# Mutations in a minibinder against Clostridium perfringens CPF_1959

The target was the UPF0102 protein CPF_1959 from Clostridium perfringens, possibly a single domain of it.

Target sequence: MKKYNKSIGFYGEDLSAKFLKKEGYSILEKNFNCSSGEIDIIAIKDEIISFIEVKSRFSNSFGNPKESVTCSKQGRIINAAKYYLHVKKLYNYYIRFDVIEVNFHIDSSKYELNFLKDAFRV

Starting binder sequence: HISPEVLEILREFAEDNPNEILDAFFEQVEQGGKEVSISRKARAILNRAKEFLERKLGRPIELDEKEMRILLATLATIVAERMEEEAAQ

The predicted pose of the binder on its target:
Amino acid sequence: MKKYNKSIGFYGEDLSAKFLKKEGYSILEKNFNCSSGEIDIIAIKDEIISFIEVKSRFSNSFGNPKESVTCSKQGRIINAAKYYLHVKKLYNYYIRFDVIEVNFHIDSSKYELNFLKDAFRV
Amino acid sequence: HISPEVLEILREFAEDNPNEILDAFFEQVEQGGKEVSISRKARAILNRAKEFLERKLGRPIELDEKEMRILLATLATIVAERMEEEAAQ
């Protein structure tokens, strides 16, 4: 099969960024990578910086993406957040670690988005 | 329900056109899914799939709007399953 130039995660992140903007967030960064980890979306609202993991899936099954971010993944997100705050000199903000779950329903061509604020803490 | 012969033909088409199928599916999602008309991208890729089926089956095929939605869902499912299989490897 030809290589995909976009993944389900790309579409989920795009929808999440649009959702966040509609909710009054400003997007600071998308797909932030450093040697310590990765963060899908970094956004700010009301002087709170949110480090957001986006979980996307197709839901032809009865399962859903409510599974917690693993301890290992949480650690990588936390480390990347620390690096980001240091490099950008963002020292006087409240920070939050959030999860957005995006569930794509193929049969109806619809999606559901669940924004889980403060999903894990340092 | 789609016959095994037609499904195999559709798998071949999907293997050659995965990006166009995904783009069409996600455009349909953004426009409101089945509560709105079939999008321009979806019509384009579904017409190509119809022509591919006609060549393989040797006869003309007519698709109404309901059948086009089923075809889009079938193609998107094939691509989604292949993405999951490749991620598991």

All structures and effects on binding were predicted by computer, and none was measured.

1. The first variant changed binder Phe26 to Leu, Gly32 to Ser and Glu35 to Lys. Phe26, on helix 2, had rested against target Tyr11, Phe58 and Phe104. In the following loop, Gly32 had no stable contact and Glu35 formed a salt bridge with target Lys110. The variant ranked worse than the starting design and was dropped. It could not be placed reliably on the target, perhaps because it lost an aromatic ring and brought two lysines together.

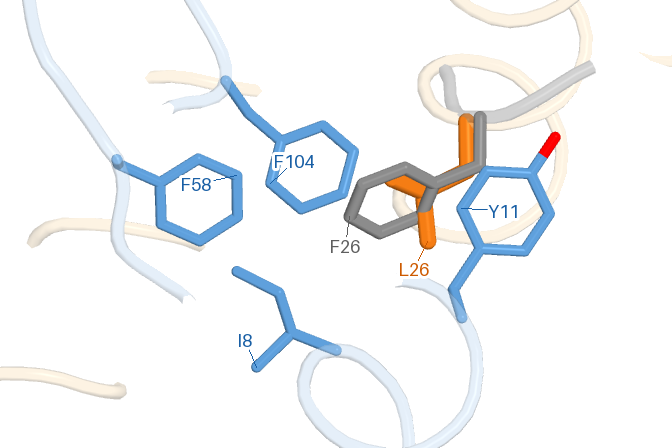
Phe26 to Leu near target Tyr11, Phe58 and Phe104, with the old side chain gray, the new one orange and target residues blue. Dashes in these pictures mark polar contacts in a single prediction; the discussion ignores those that don't recur across predictions.

2. Binder Glu15 went to Leu, Phe25 to Val and Met83 to Trp. On the target, Glu15 (helix 1) had touched Met1 and the Lys2 backbone, Phe25 (helix 2) Ile106 and Ser109, and Met83 (helix 4) Tyr4 and Ser7. Predicted binding was reduced, and the starting design remained the parent sequence. No dependable complex emerged; valine may have been too short, or tryptophan too bulky.

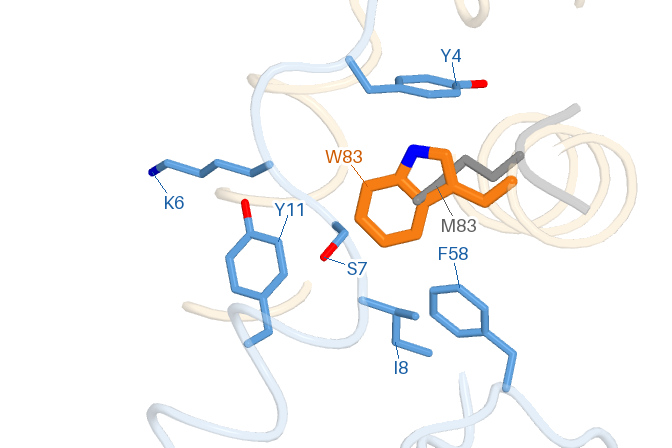
Met83 to Trp beside target Tyr4, Ser7 and Ile8.

3. Binder Lys34, Ala73 and Met83 were each changed to Glu. Loop residue Lys34 had shared a backbone hydrogen bond with target Ser108, while on helix 4, Ala73 grazed target Ile106 and Asp107 and Met83 lay against target Tyr4 and Ser7. The modelled interaction got weaker. The binding geometry became uncertain, possibly because carboxylates suited neither the nearby aspartate nor the tyrosine ring.

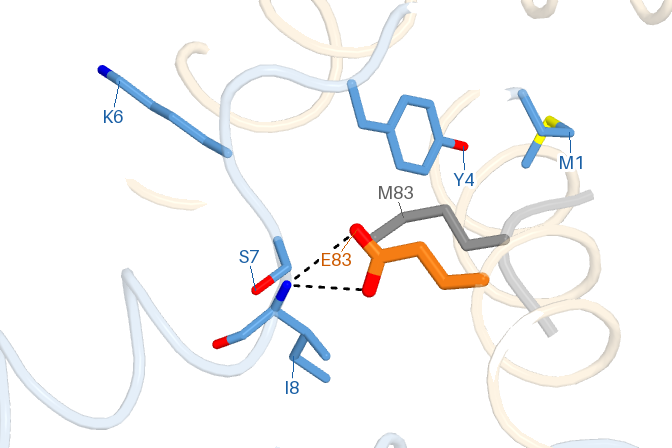
Met83 to Glu beside target Tyr4 and Ser7.

4. This variant combined binder Phe26 to Met, Ala73 to Ile and Glu86 to Trp. Phe26 had occupied the target's aromatic cluster, whereas Ala73 only brushed target Ile106 and Asp107, and Glu86 (helix 4) target Met1 and Tyr4. Predicted binding was essentially unchanged, so the parent sequence stayed. Met26 retained target Tyr11 and Phe104 but lost Phe58, Ile73 settled against target Ile106 and Asp107, and Trp86 met target Tyr4. Gains on helix 4 may have offset a loss at position 26.

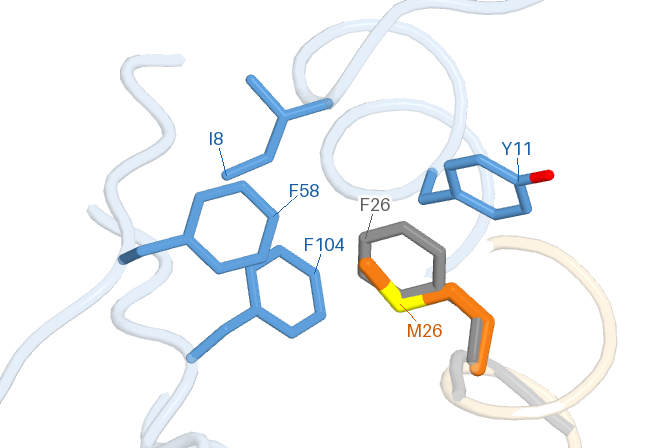
Phe26 to Met among target Tyr11, Phe58 and Phe104.

5. Binder Glu15 was mutated to Arg, Phe25 to Lys and Phe26 to Leu. Glu15 had contacted the target's first two residues, and the phenylalanines together covered target Tyr11, Phe58, Phe104, Ile106 and Ser109. The variant ranked far worse. It had no trustworthy placement, plausibly because both rings were gone and a charge faced a largely nonpolar surface.

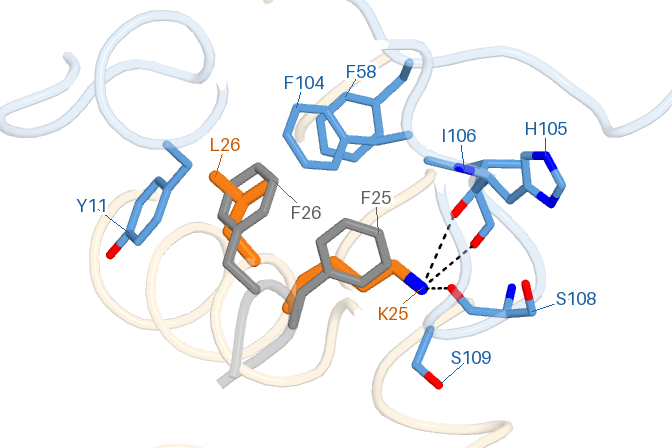
Phe25 to Lys and Phe26 to Leu, with target Tyr11, Phe58, Phe104 and Ile106.

6. The next mutations were binder Leu22 to Met and Glu35 to Asp. Leu22, on helix 2, had made only glancing contact with target Tyr4, Lys6, Tyr11 and Phe58, while Glu35 paired with target Lys110. Predicted binding was improved, and this became the parent sequence. Met22 nestled against target Phe58, and Asp35 kept the salt bridge. Flexible methionine may have fitted the ring better, or the shorter acid may have cost less to hold in place.

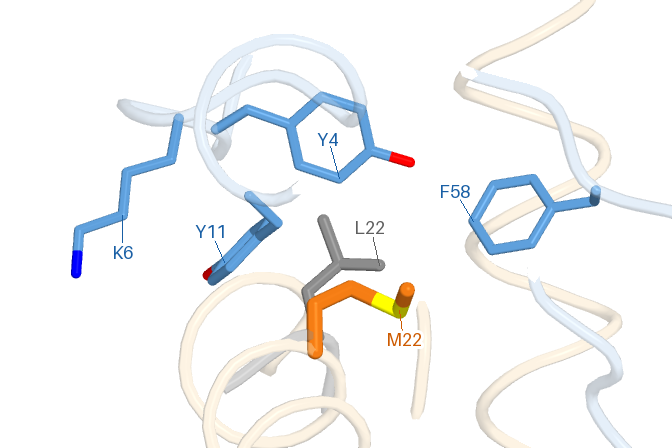
Leu22 to Met near target Tyr4, Lys6, Tyr11 and Phe58.

7. Binder Glu15 went to Gln, Asp23 to Asn and Phe25 to Asp. Glu15 had touched target Met1, and Phe25 target Ile106 and Ser109. Asp23, on helix 2, had made a salt bridge to target Lys6 and a hydrogen bond to target Tyr11. The modelled interaction got much weaker. No reliable arrangement was found; a charge against isoleucine and the removal of an ion pair were both plausible causes.

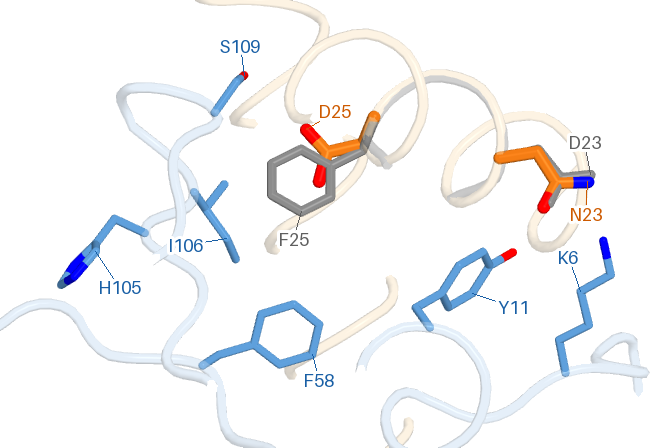
Phe25 to Asp and Asp23 to Asn, overlaid on the earlier design's pose, with target Lys6, Tyr11, Ile106 and Ser109.

8. This variant changed binder Met22 to Leu, Asp35 to Lys and Glu86 to Ala. Their respective target partners had been Phe58, Lys110 and Tyr4. It ranked worse. Leu22 contacted target Tyr11 instead, and Lys35 and Ala86 found no lasting partner. Binder Gln28 also lost target Ser109, and binder Lys34 its backbone bond to target Ser108, suggesting that charge repulsion had displaced the loop.

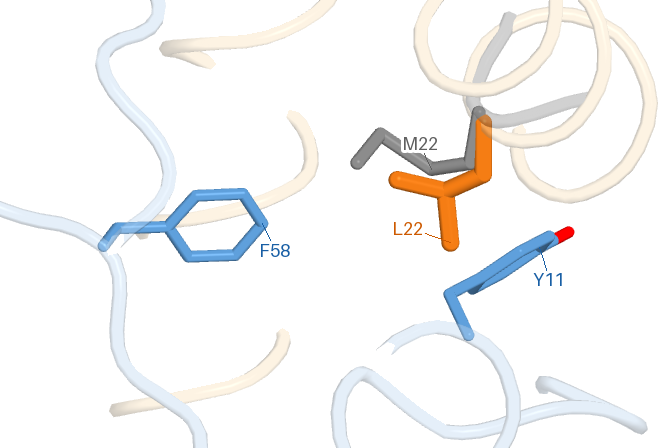
Met22 to Leu with target Tyr11 and Phe58.

9. Binder Phe25 was changed to Tyr, Glu30 to Pro and Glu84 to Asp. Phe25 had leaned on target Ile106 and Ser109, Glu30 (helix 2) had paired with target Lys18 near the like-charged Asp14, and Glu84 (helix 4) had skimmed target Phe58. Predicted binding was greatly reduced. The complex was poorly defined. Proline removed a salt bridge and probably distorted the helix, though the added hydroxyl could also have interfered.

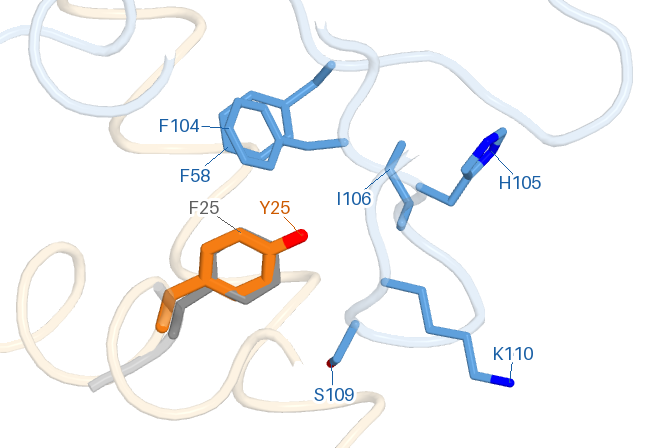
Phe25 to Tyr near target Phe104, Ile106 and Ser109.

10. Binder Glu15 to Tyr was combined with Asn19 to Leu and Gly33 to Asn. Asn19, on helix 2, had hydrogen-bonded to the backbone of target Lys3 and Asn5 and lain against target Tyr4. Glu15 had touched target Met1, and loop residue Gly33 had grazed target Ser108 through Lys110. The result ranked far worse. Its position on the target was unresolved, perhaps because a leucine side chain cannot form those hydrogen bonds.

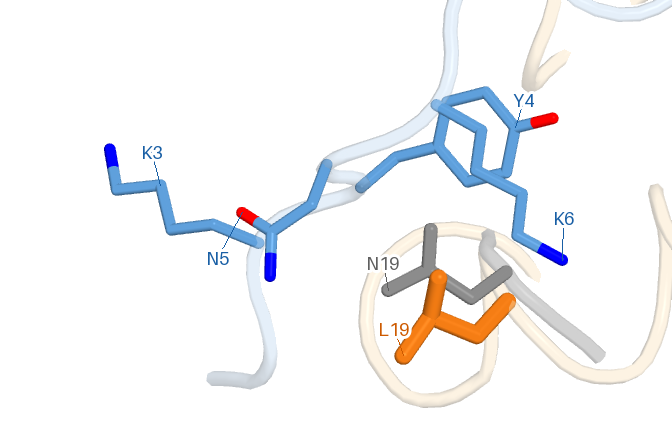
Asn19 to Leu beside target Lys3, Tyr4 and Asn5.

11. Binder Ala24 went to Gly, Lys34 to Glu and Lys41 to Ala. Ala24 (helix 2) and Lys41 (helix 3) had lacked persistent contacts, while Lys34 bonded to the backbone of target Ser108 and touched target Lys110. The modelled interaction got stronger, and all three mutations were carried forward. Glu34 kept the backbone bond but no longer touched that lysine, and the other two positions stayed out of contact. Less positive charge near target Lys110 may have helped. If so, the accompanying mutations outweighed that benefit in variant 3.

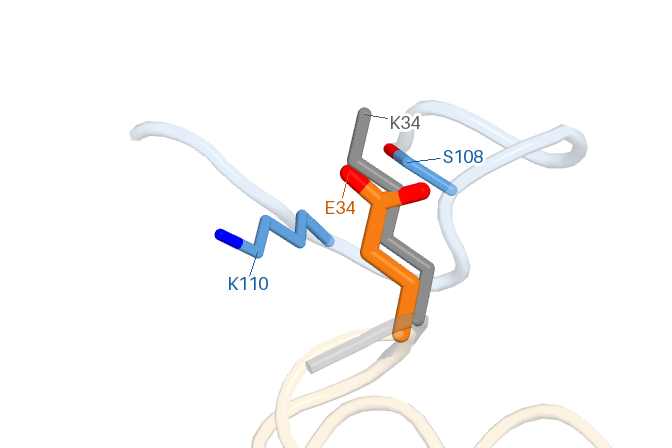
Lys34 to Glu with target Ser108 and Lys110.

12. The mutations here were binder Asp35 to Glu, Leu72 to Tyr and Arg82 to Gln. Asp35 had paired with target Lys110, and on helix 4, Leu72 and Arg82 had brushed target Ser109 and Tyr4, respectively. Predicted binding was reduced. Glu35 kept the salt bridge, Tyr72 had no regular partner, and Gln82 only grazed target Lys3 and Tyr4. Binder Phe25 gained target Phe58, Phe104 and His105, but binder Asp23 lost its bridge to target Lys6, hinting at an unfavorable shift in seating.

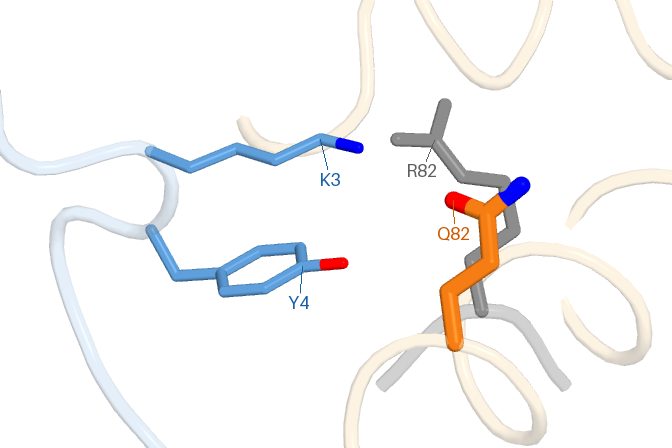
Arg82 to Gln near target Lys3 and Tyr4.

13. Binder Glu34 was mutated to Tyr, Arg82 to Met and Glu84 to Leu. Glu34 had bonded to target Ser108, Arg82 had just reached target Tyr4, and Glu84 had rested on target Phe62. This variant ranked far worse. Tyr34 kept the backbone bond and added target Asp107, Met82 engaged target Tyr4, and Leu84 fell out of contact. These contacts did not explain so large a drop.

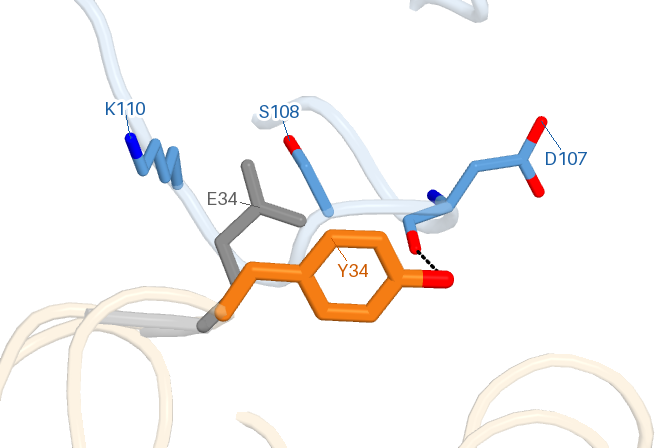
Glu34 to Tyr with target Asp107, Ser108 and Lys110.

14. This variant carried binder Asn19 to Ile, Glu30 to Asp and Ala80 to Pro. Asn19 had bonded to the target backbone at Lys3 and Asn5, Glu30 had met target Leu15 and Lys18, and Ala80 (helix 4) target Phe58 and Phe62. The modelled interaction became much weaker. Ile19 kept only target Tyr4, Asp30 only the bridge to target Lys18, and Pro80 only target Phe58, while binder Pro18 lost target Tyr4. The missing hydrogen bonds and a proline within a helix were the likeliest costs.

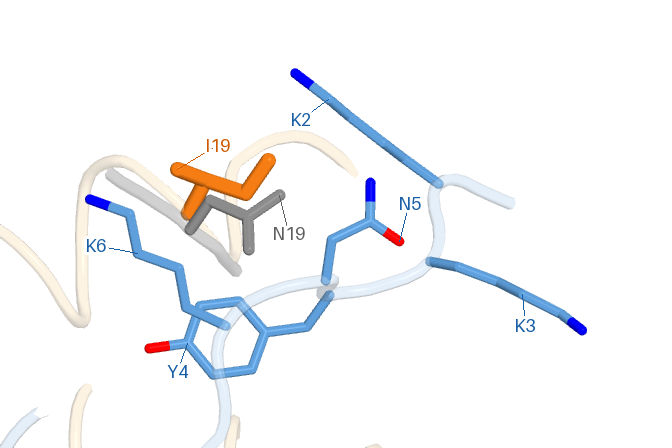
Asn19 to Ile beside target Lys3, Tyr4 and Asn5.

15. Binder Glu15 went to Leu, Phe25 to Met and Glu34 to Asp. In this parent sequence Glu15 had no stable contact, Phe25 covered target Ile106 and Ser109, and Glu34 bonded to target Ser108. Predicted binding was sharply reduced. Leu15 gained target Met1 and a backbone bond to target Lys2, Asp34 preserved its bond, and binder Val29 added target Lys110. Met25, however, scarcely reached target Phe58 and Ile106, which pointed to the lost ring as the probable cause.

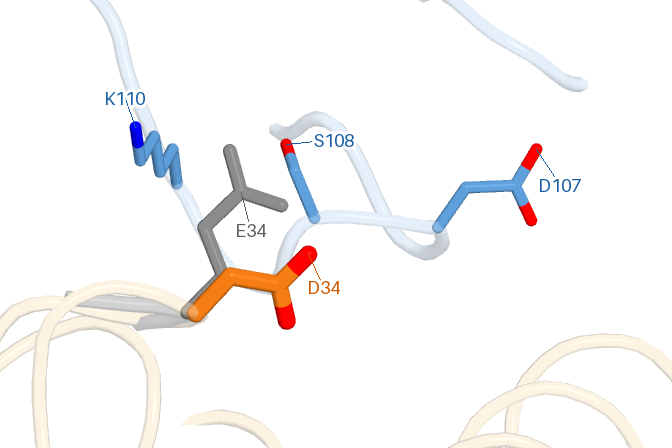
Glu34 to Asp near target Asp107, Ser108 and Lys110.

16. Binder Glu51 was changed to Arg, Ala76 to Met and Arg82 to Leu. Glu51 (helix 3) had no lasting target contact, and on helix 4, Ala76 and Arg82 had only skimmed target Ile106 and Tyr4, respectively. The variant ranked better and became the parent sequence. Met76 spanned target Phe58 and Ile106, and binder Ala73 also settled against that isoleucine. Arg51 and Leu82 added no contacts, so methionine filling a nonpolar gap was the simplest explanation, although it was never tested alone.

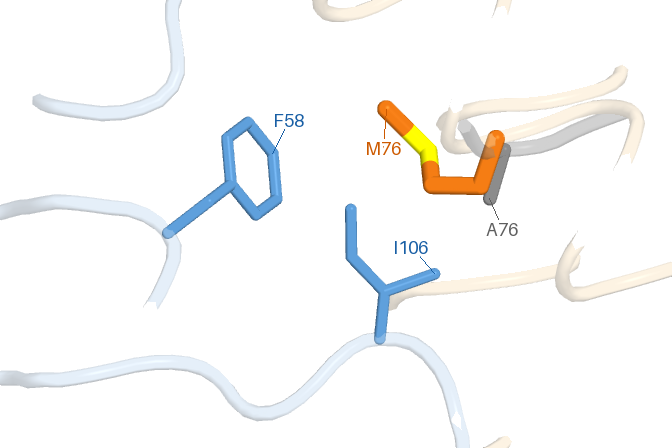
Ala76 to Met with target Phe58 and Ile106.

17. Binder Asp35 to Ser was paired with Ala73 to Gln. Asp35 had formed the salt bridge to target Lys110, and Ala73 had sat against target Ile106. The modelled interaction got weaker. Gln73 kept that contact and bonded to the backbone of target Asp107, and binder Val29 and Glu30 gained some packing. Ser35 had no partner, however, binder Gln28 left target Ser109, and binder Glu34 lost its bond to target Ser108. As in variant 8, the salt bridge appeared to have steadied the loop.

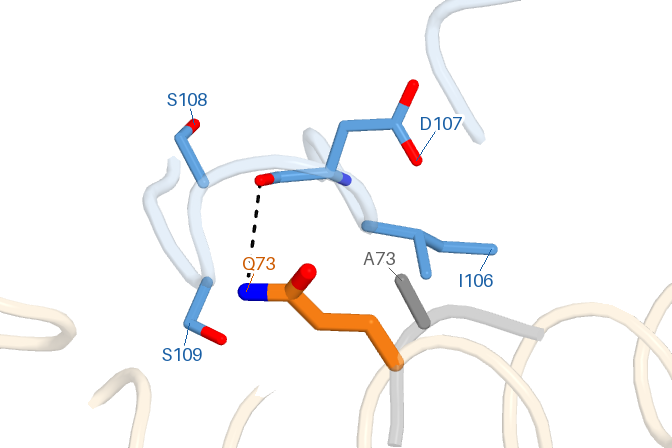
Ala73 to Gln beside target Ile106 and Asp107.

Variant 16 was the best design, ranking far better than the start, and its interface was predicted with confidence. It carried Leu22 to Met, Ala24 to Gly, Lys34 to Glu, Glu35 to Asp, Lys41 to Ala, Glu51 to Arg, Ala76 to Met and Arg82 to Leu.

Final binder sequence: HISPEVLEILREFAEDNPNEIMDGFFEQVEQGGEDVSISRAARAILNRAKRFLERKLGRPIELDEKEMRILLATLMTIVAELMEEEAAQ

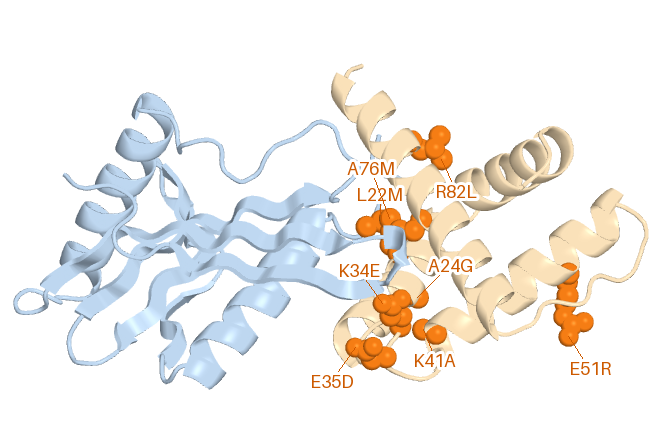
The whole final complex, with the target pale blue, the binder pale orange and side chains that differ from the start as orange spheres.

The predictions favored nonpolar coverage of target Tyr11, Phe58, Phe104 and Ile106, supplied by binder Met22, Phe25, Phe26 and Val29 on helix 2 and by Ala73, Met76 and Ala80 on helix 4. Every variant that replaced Phe25 ranked worse, whereas methionine at position 26 was tolerated in one combination. Binder Pro18, Met83 and Glu86 covered target Tyr4.

Around this core, the predictions favored specific polar partners: binder Asn19 for the target backbone at Lys3 and Asn5, Asp23 for target Tyr11, Glu30 for target Lys18, and an acidic Glu34 and Asp35 loop for target Ser108 and Lys110. Because mutations always came in groups, each single-residue preference was an inference. With that caution, the binder features to avoid were aliphatic residues at 19, leucine at 26, loss of the acid at 35, tryptophan or glutamate at 83, and proline at the helical positions 30 and 80.